A minibinder against an HK97 gp10 family phage protein

The surface that this binder covers on the HK97 gp10 family phage protein from Paracoccus consists of an exposed β-strand edge and the helices beside it. Aliphatic and aromatic side chains line the site, and charged residues lie around its rim. The structures and binding effects described here, however plausible, are computed predictions and have not been measured.

Target sequence: MVNGIPEVQAMFRRKAAKVAAAAKAQARVGGEQVASAMRYLAPREDGALIRSIRVEDASSVTTSRGERGFLGVVVKAGDETTIVTNESGGRFQNAKLQEHGTKNMPASPYFNPAWRANRTRVRSAITRAVRKAWVSG

Starting binder, 65 residues long: EEEDEDFLEVEITRRPSEDPDEFTAELLIGVRPRAPKGMSDDELEGYRVFEAAFLAAVEAEEDDD

Predicted complex (target, then binder):
């Protein structure tokens, strides 16, 4: 038997550090897998769209809108280079137009299918990484 | 018996742009702290220690300057 509550608290602190590191690393692996699938599915002639697909850190302690901390990444599509302008000067994000289509353009989805195809595997991999780090700590 | 005992919830969530005039598509992949349901007061104390340490690690990740 250990010497009471301080040793249990130290245990939980060590476990938190280990699982945080493992979860973050695995979340990035998962994000890159989704991003790779997105690049494969995006219209091949749309080089700007493909180049705009990226994985960024999204970790935040702020609760202004999320209520809890988040440790992970965000997969994004679209940037300034993927904005298109119509004849009237209206600006539109092609990354969204390609995914959803318009009245005059059929959808060419790349983001949703990439997410759906990988969601279960990415979730399972993060869960396993967290549990492994928890047990080893 | 085997409920989800992890102190972390895996989140994989599409989110719209927070600016309705922007069309950037986003997918969050990561984890958040979550207290399992049905915990005793003693078990919740362990969770709170874990949560505090986890949020300190998140704060360290926010420092990307």
């Amino acid at each position: 038997m250990v010497n009471g509550i301080p040793e249990v608290q130290a245990m939980f602190r060590r476990k938190a550090a280990k699982v945080a590191a493992a979860a973050k690393a695995q979340a990035r692996v998962g994000g890159e897998q989704v991003a790779s699938a997105m690049r494969y599915l995006a219209p091949r002639e749309d080089g700007a769209l493909i180049r705009s697909i990226r994985v960024e850190d999204a970790s935040s302690v702020t609760t202004s809108r999320g209520e809890r901390g988040f440790l992970g990444v965000v997969v994004k599509a679209g940037d300034e280079t993927t904005i298109v302008t119509n004849e009237s000067g209206g600006r539109f994000q092609n990354a969204k137009l390609q995914e959803h289509g318009t009245k005059n353009m059929p959808a060419s989805p790349y983001f949703n299918p990439a997410w759906r195809a990988n969601r279960t595997r990415v979730r399972s991999a993060i869960t396993r990484a967290v549990r492994k780090a928890w047990v080893s700590g | 018996e085997e409920e989800d005992e992890d102190f972390l919830e895996v989140e994989i969530t599409r989110r719209p742009s927070e600016d309705p005039d922007e069309f950037t598509a986003e997918l969050l992949i990561g984890v958040r702290p979550r207290a399992p349901k049905g915990m005793s007061d003693d078990e919740l104390e362990g969770y709170r220690v874990f949560e505090a340490a986890f949020l300190a690690a998140v704060e360290a990740e926010e420092d990307d300057d």

The binder's second strand pairs with the target edge through backbone hydrogen bonds to target Leu71, Val73, Val75 and Ala77. Its first strand lies along the target helix bearing Trp115, Arg123 and Ile126, while its own helix reaches from target Phe12 to Val61. Each variant is made from the baseline, the best design so far, which at first is this starting binder.

The first variant combines F23N, E26S, G30L and E61D, and the modelled interaction gets weaker. Binder Asn23 moves from target Lys96 to Gln93, and Ser26 is too short to keep the packing of Glu26 against target Val74 and Lys76. The new Leu30 reaches target Phe70, but binder Glu11 and Leu28 lose that ring, so the leucine may merely displace existing contacts.

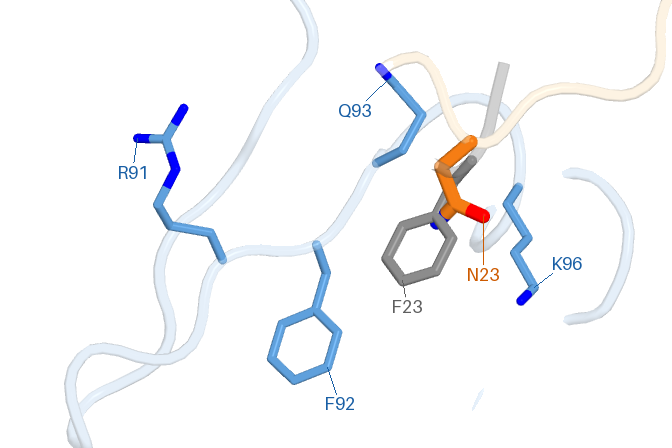
F23N beside target Gln93 and Lys96, with the old side chain in gray, the new one in orange and target residues in blue. The close-ups each come from a single predicted structure, whose polar contacts are dashed; the text follows the consensus of the predictions, so the two can differ.

F23Y with E45G leaves predicted binding about the same, and the baseline stays. Tyrosine rests against target Lys96 as phenylalanine does, and binder Glu45 has only a glancing contact with target Gln9 to lose. Elsewhere, a salt bridge forms to target Lys76, while one to Arg131 and a backbone bond to Ala77 disappear.

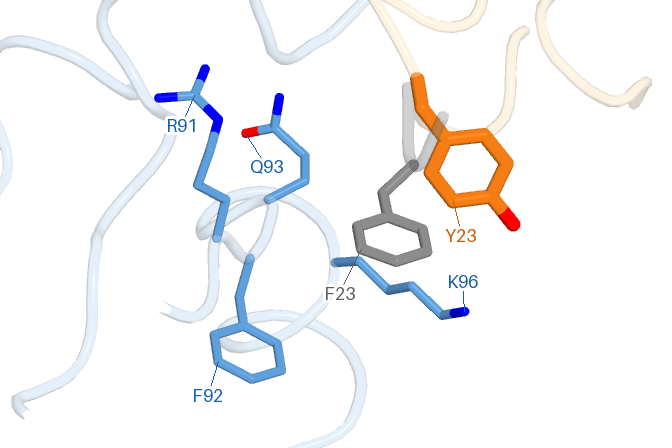
F23Y with target Arg91, Phe92, Gln93 and Lys96.

Together, F54I and E61L are expected to reduce affinity. In the binder helix, Phe54 spans target Ala20 and Leu71, whereas the smaller isoleucine meets Ala16 instead. Leu61 cannot replace the salt bridge from Glu61 to target Lys24 and makes little contact of its own. Either loss could account for the result.

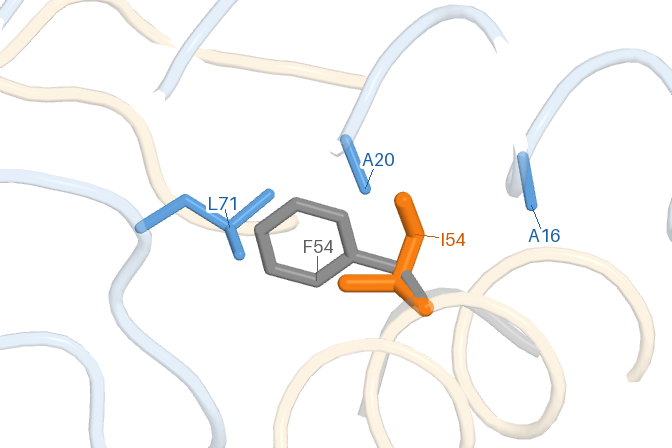
F54I among target Ala16, Ala20 and Leu71.

The pair R14P and A25L is predicted to boost binding. Binder position 25 keeps its backbone bond to target Ala77, but where alanine touches only target Phe111, leucine also reaches Lys96 and Glu99, whose carbon stems offer nonpolar surface. On the first strand, Pro14 exchanges the arginine's contacts with target Phe111 and Asn112 for packing against Trp115. Better filling of this aromatic region is a likely explanation, and both edits enter the baseline.

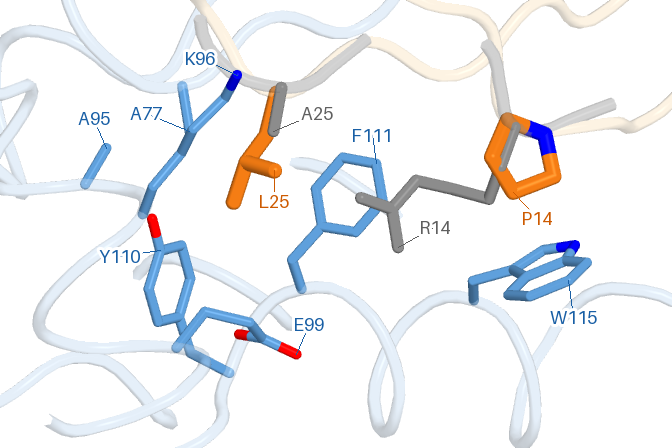
A25L and R14P near target Lys96, Glu99, Phe111 and Trp115.

With F7W, T24S, L25M and D65Q, the modelled interaction gets stronger. The flexible Met25 retains the leucine's contacts and adds target Ala95. At the binder's C terminus, Gln65 removes a negative charge from beside target Asp57 and hydrogen-bonds to the backbone of target Ser59. Trp7 lies against target Phe12 and Trp134 like its predecessor, while Ser24 largely lets go of target Gly78. All four edits are carried forward, their separate contributions unresolved.

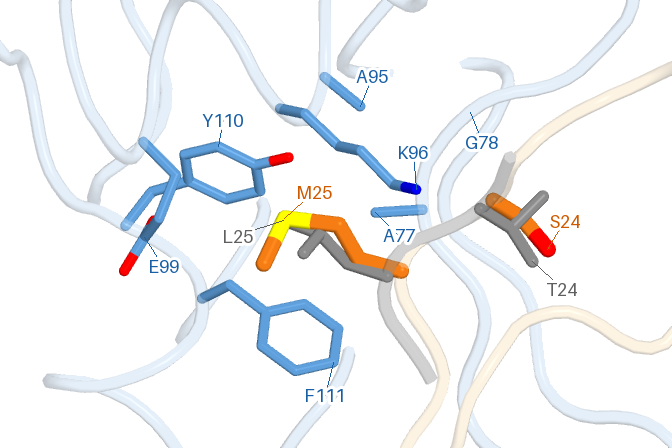
L25M and T24S with target Gly78, Ala95, Lys96, Glu99 and Phe111.

Restoring two starting residues through M25A and Q65D is predicted to diminish binding. Alanine preserves the strand pairing but gives up target Ala95, Lys96 and Glu99, and aspartate loses the hydrogen bond to target Ser59. This supports the value of at least one of binder Met25 and Gln65, without distinguishing between them.

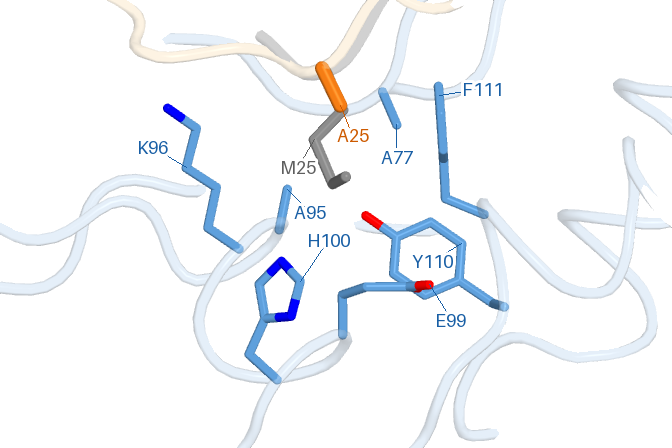
M25A surrounded by target Ala95, Lys96, Glu99 and Phe111.

A variant carrying P14L and L55Y is expected to reduce affinity. Both side chains actually gain contacts: Leu14 adds target Phe111 and Asn112 to Trp115, and Tyr55 settles against target Arg68 and Gly69. However, the binder loop at Glu22 and Phe23 loses contacts with target Asp79, Gln93 and Lys96. The extra packing may come at the cost of that loop's fit.

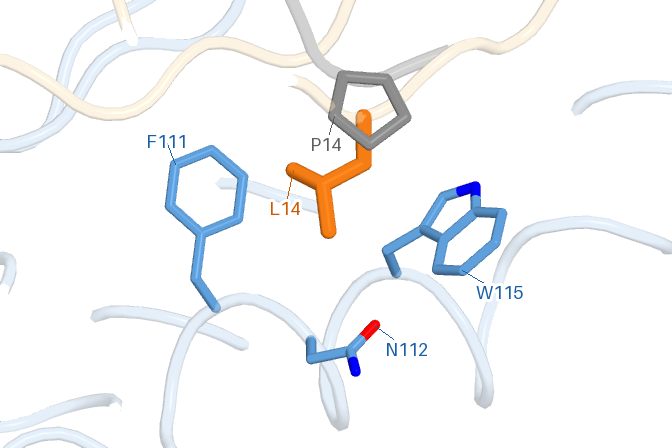
P14L next to target Phe111, Asn112 and Trp115.

The modelled interaction gets weaker with L28V and V58S. Binder Leu28 covers target Phe70 and Val74, which valine scarcely reaches. Binder Val58 nestles among target Ser59, Ser60, Val61, Phe70 and Leu71, and serine keeps only Leu71. Both edits thus remove nonpolar cover around Phe70, a plausible source of the penalty.

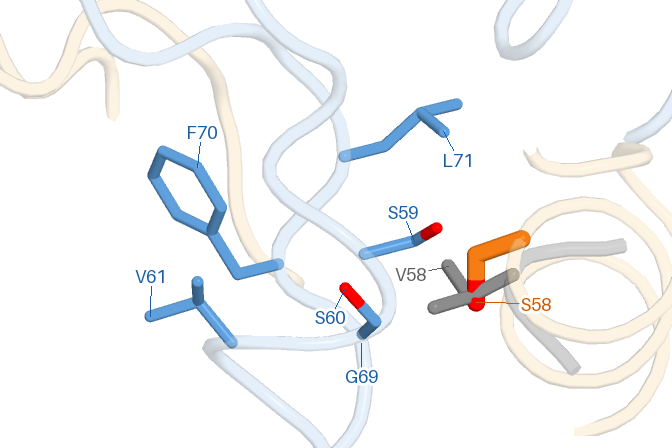
V58S with target Ser59, Ser60, Val61, Phe70 and Leu71.

V10D and D42M together are predicted to diminish binding sharply. Binder Val10 packs against target Arg123 and Ile126. Aspartate gains a hydrogen bond to target Thr127 but loses Ile126 and the backbone bond to Arg123, and binder Glu22 loses its contacts too. Since position 42 hardly meets the target in either form, the likelier cause is the cost of stripping water from a carboxylate in a nonpolar site.

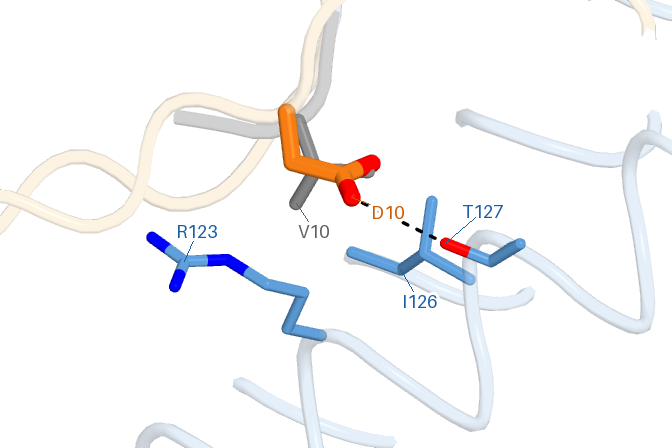
V10D facing target Arg123, Ile126 and Thr127.

When E22R accompanies L27A, the modelled interaction gets weaker. Binder Glu22 forms a salt bridge with target Arg54, whereas arginine puts a like charge there, although it finds a new partner in target Glu80. Ala27 keeps the backbone bond to target Val75 and still touches Phe111 and Trp115, but presumably fills the space beside those rings less well than leucine.

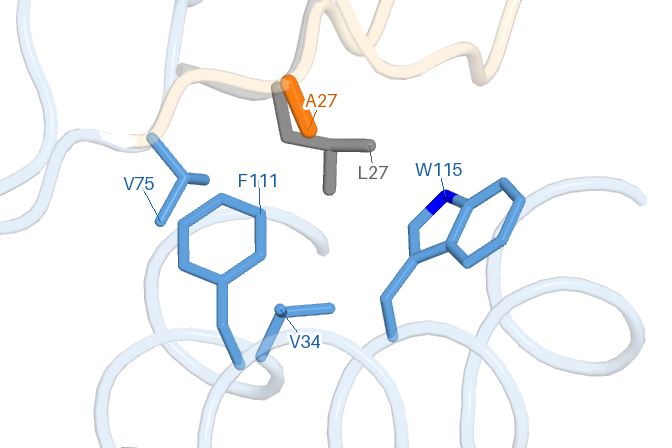
L27A amid target Val34, Val75, Phe111 and Trp115.

S24Q combined with E26V is expected to reduce affinity. Gln24 hydrogen-bonds to target Arg54 while binder Glu22 loses its salt bridge to the same residue, which suggests competition for one partner. Val26 retains target Val74 but no longer reaches Lys76, a neighbor better suited to the long, acidic glutamate.

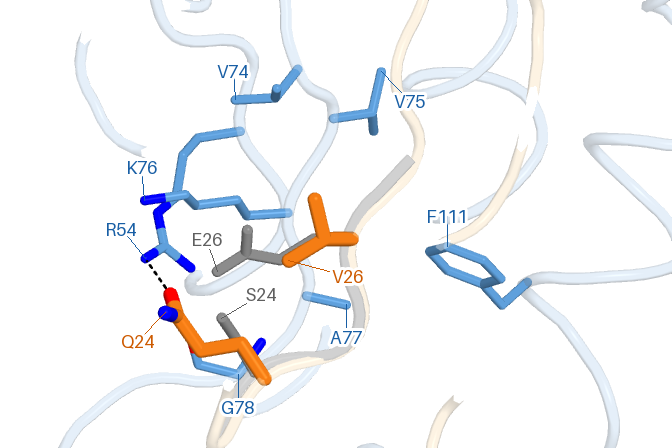
E26V and S24Q near target Arg54, Val74 and Lys76.

Predicted affinity is essentially unchanged by F23E and D42I, and neither is retained. Glu23 gives up the phenylalanine's packing against target Ile83 and Gln93 and its backbone bond to Lys96, while Ile42 finds no lasting partner. The contacts do not explain why these losses cost so little, but the ring at binder position 23 appears dispensable.

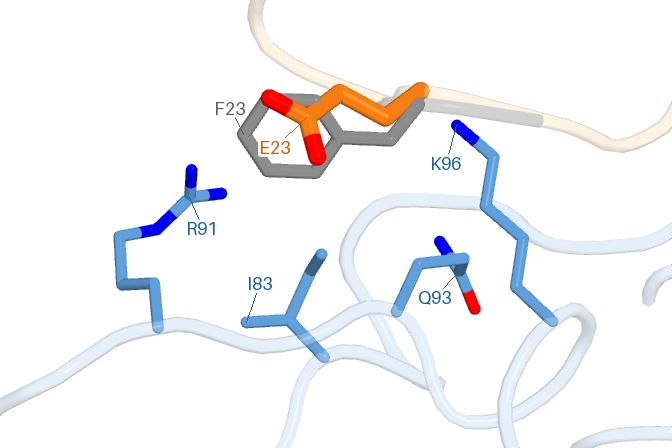
F23E with target Ile83, Arg91, Gln93 and Lys96.

With R32G and F54R, the modelled interaction gets much weaker. The binder can no longer be placed reliably on the target, so only the old contacts offer clues. Binder Arg32 pairs with target Glu67, bonds to the backbone of Arg68 and lies against Phe70. Glycine removes that side chain and generally favors strands poorly, while arginine at position 54 brings charge to the nonpolar patch at target Ala20 and Leu71. Either edit could be disruptive.

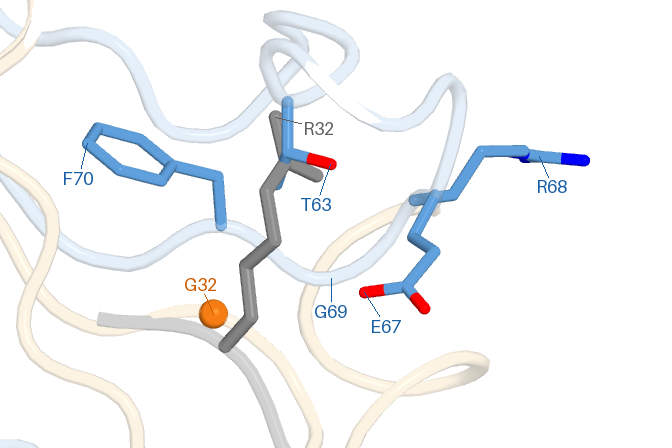
The site of R32G, with target Glu67, Arg68 and Phe70.

The combination of V10E, I12M, L28K and E51R is predicted to diminish binding. Glu10 again puts charge beside target Ile126, though unlike aspartate it keeps that packing, perhaps explaining the smaller penalty. Met12 loses target Arg123 while gaining a backbone bond to Trp115, and Lys28 preserves the leucine's contacts. Arg51 abolishes a salt bridge to target Arg68, so several edits may share the cost.

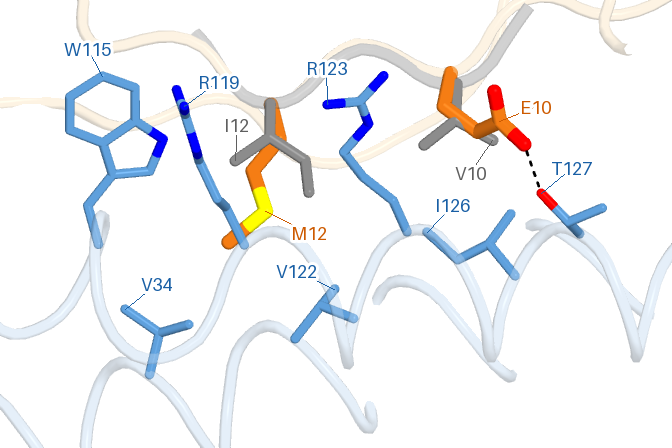
I12M and V10E along target Trp115, Arg119, Val122, Arg123 and Ile126.

F23D with A57I is expected to enhance affinity. Asp23 forms a salt bridge to target Lys96, which glutamate at this position does not achieve, suggesting that geometry matters as well as charge. In the binder helix, Ala57 only grazes target Ala20, whereas isoleucine covers both Ala17 and Ala20, whose small side chains leave room for it. Either gain may be responsible, and both edits join the baseline.

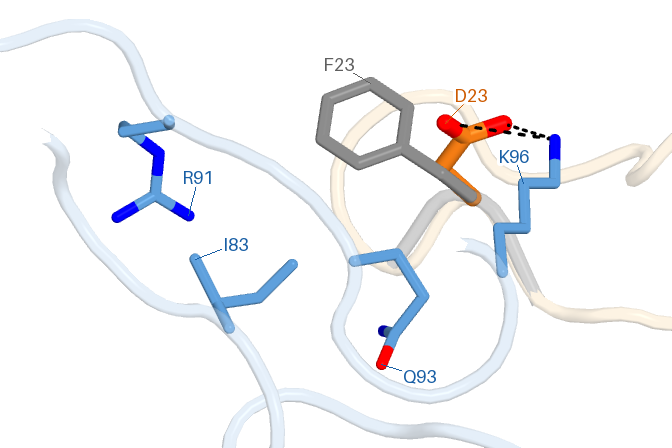
F23D beside target Ile83, Gln93 and Lys96.

A variant with L8E, D21G, D41E and V49Y is expected to reduce affinity greatly. Binder Leu8 sits against target Val19 and Val130, and glutamate abandons both. Its binder neighbors Asp6, Trp7 and Val10 also lose contacts, as though the start of the strand were lifting away. Tyr49 shifts from target Arg13 toward the target's N terminus, while positions 21 and 41 have little or no contact to change. The loss of Leu8 is the most plausible cause, though it is not isolated.

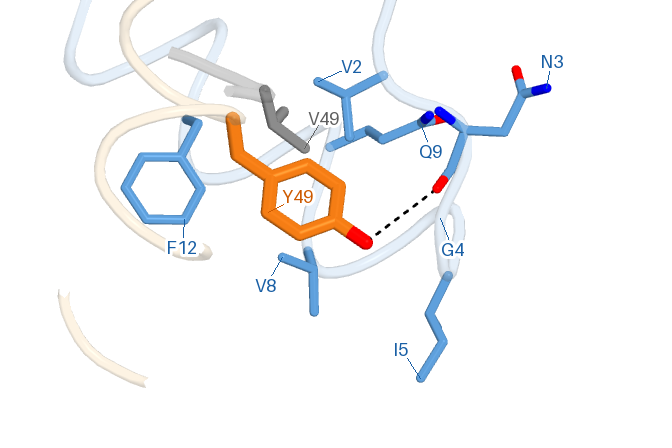
V49Y with target Asn3, Gly4, Val8, Gln9 and Phe12.

The best design overall is the baseline established by F23D and A57I. It differs from the start by F7W, R14P, F23D, T24S, A25M, A57I and D65Q, has a confidently modelled interface, and is predicted to bind far better.

Final sequence: EEEDEDWLEVEITPRPSEDPDEDSMELLIGVRPRAPKGMSDDELEGYRVFEAAFLAIVEAEEDDQ

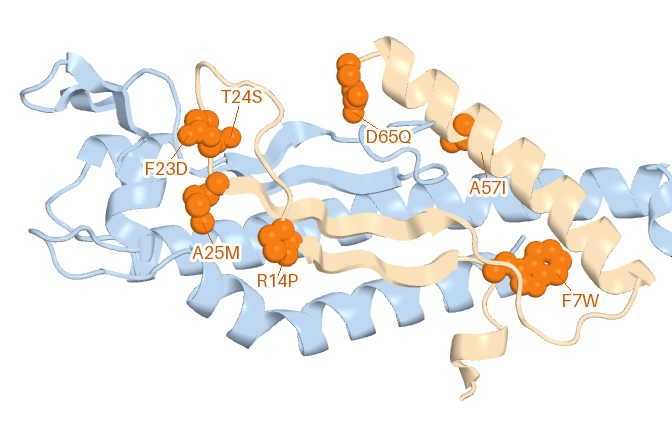
The whole final complex, with the target in pale blue, the binder in pale orange and the side chains that differ from the start as orange spheres.

The predictions favor a binder that pairs with the target's strand edge through positions 25, 27, 29 and 31 and surrounds that pairing with nonpolar side chains. On the strands, these include Leu8, Val10, Ile12, a compact Pro14, a long residue such as methionine at 25, and leucines at 27 and 28. On the helix, they include an aromatic Phe54 and branched residues at 57 and 58. Because the edits come in groups, each individual preference remains an inference.

At the rim, the predictions favor acidic binder residues at 22, 23, 26 and 61, facing target Arg54, Lys96, Lys76 and Lys24 respectively, along with binder Arg32 opposite target Glu67 and a neutral Gln65 beside target Asp57. They disfavor charge at binder positions 8, 10 and 54, smaller side chains where packing is already close, and new contacts gained by displacing established ones.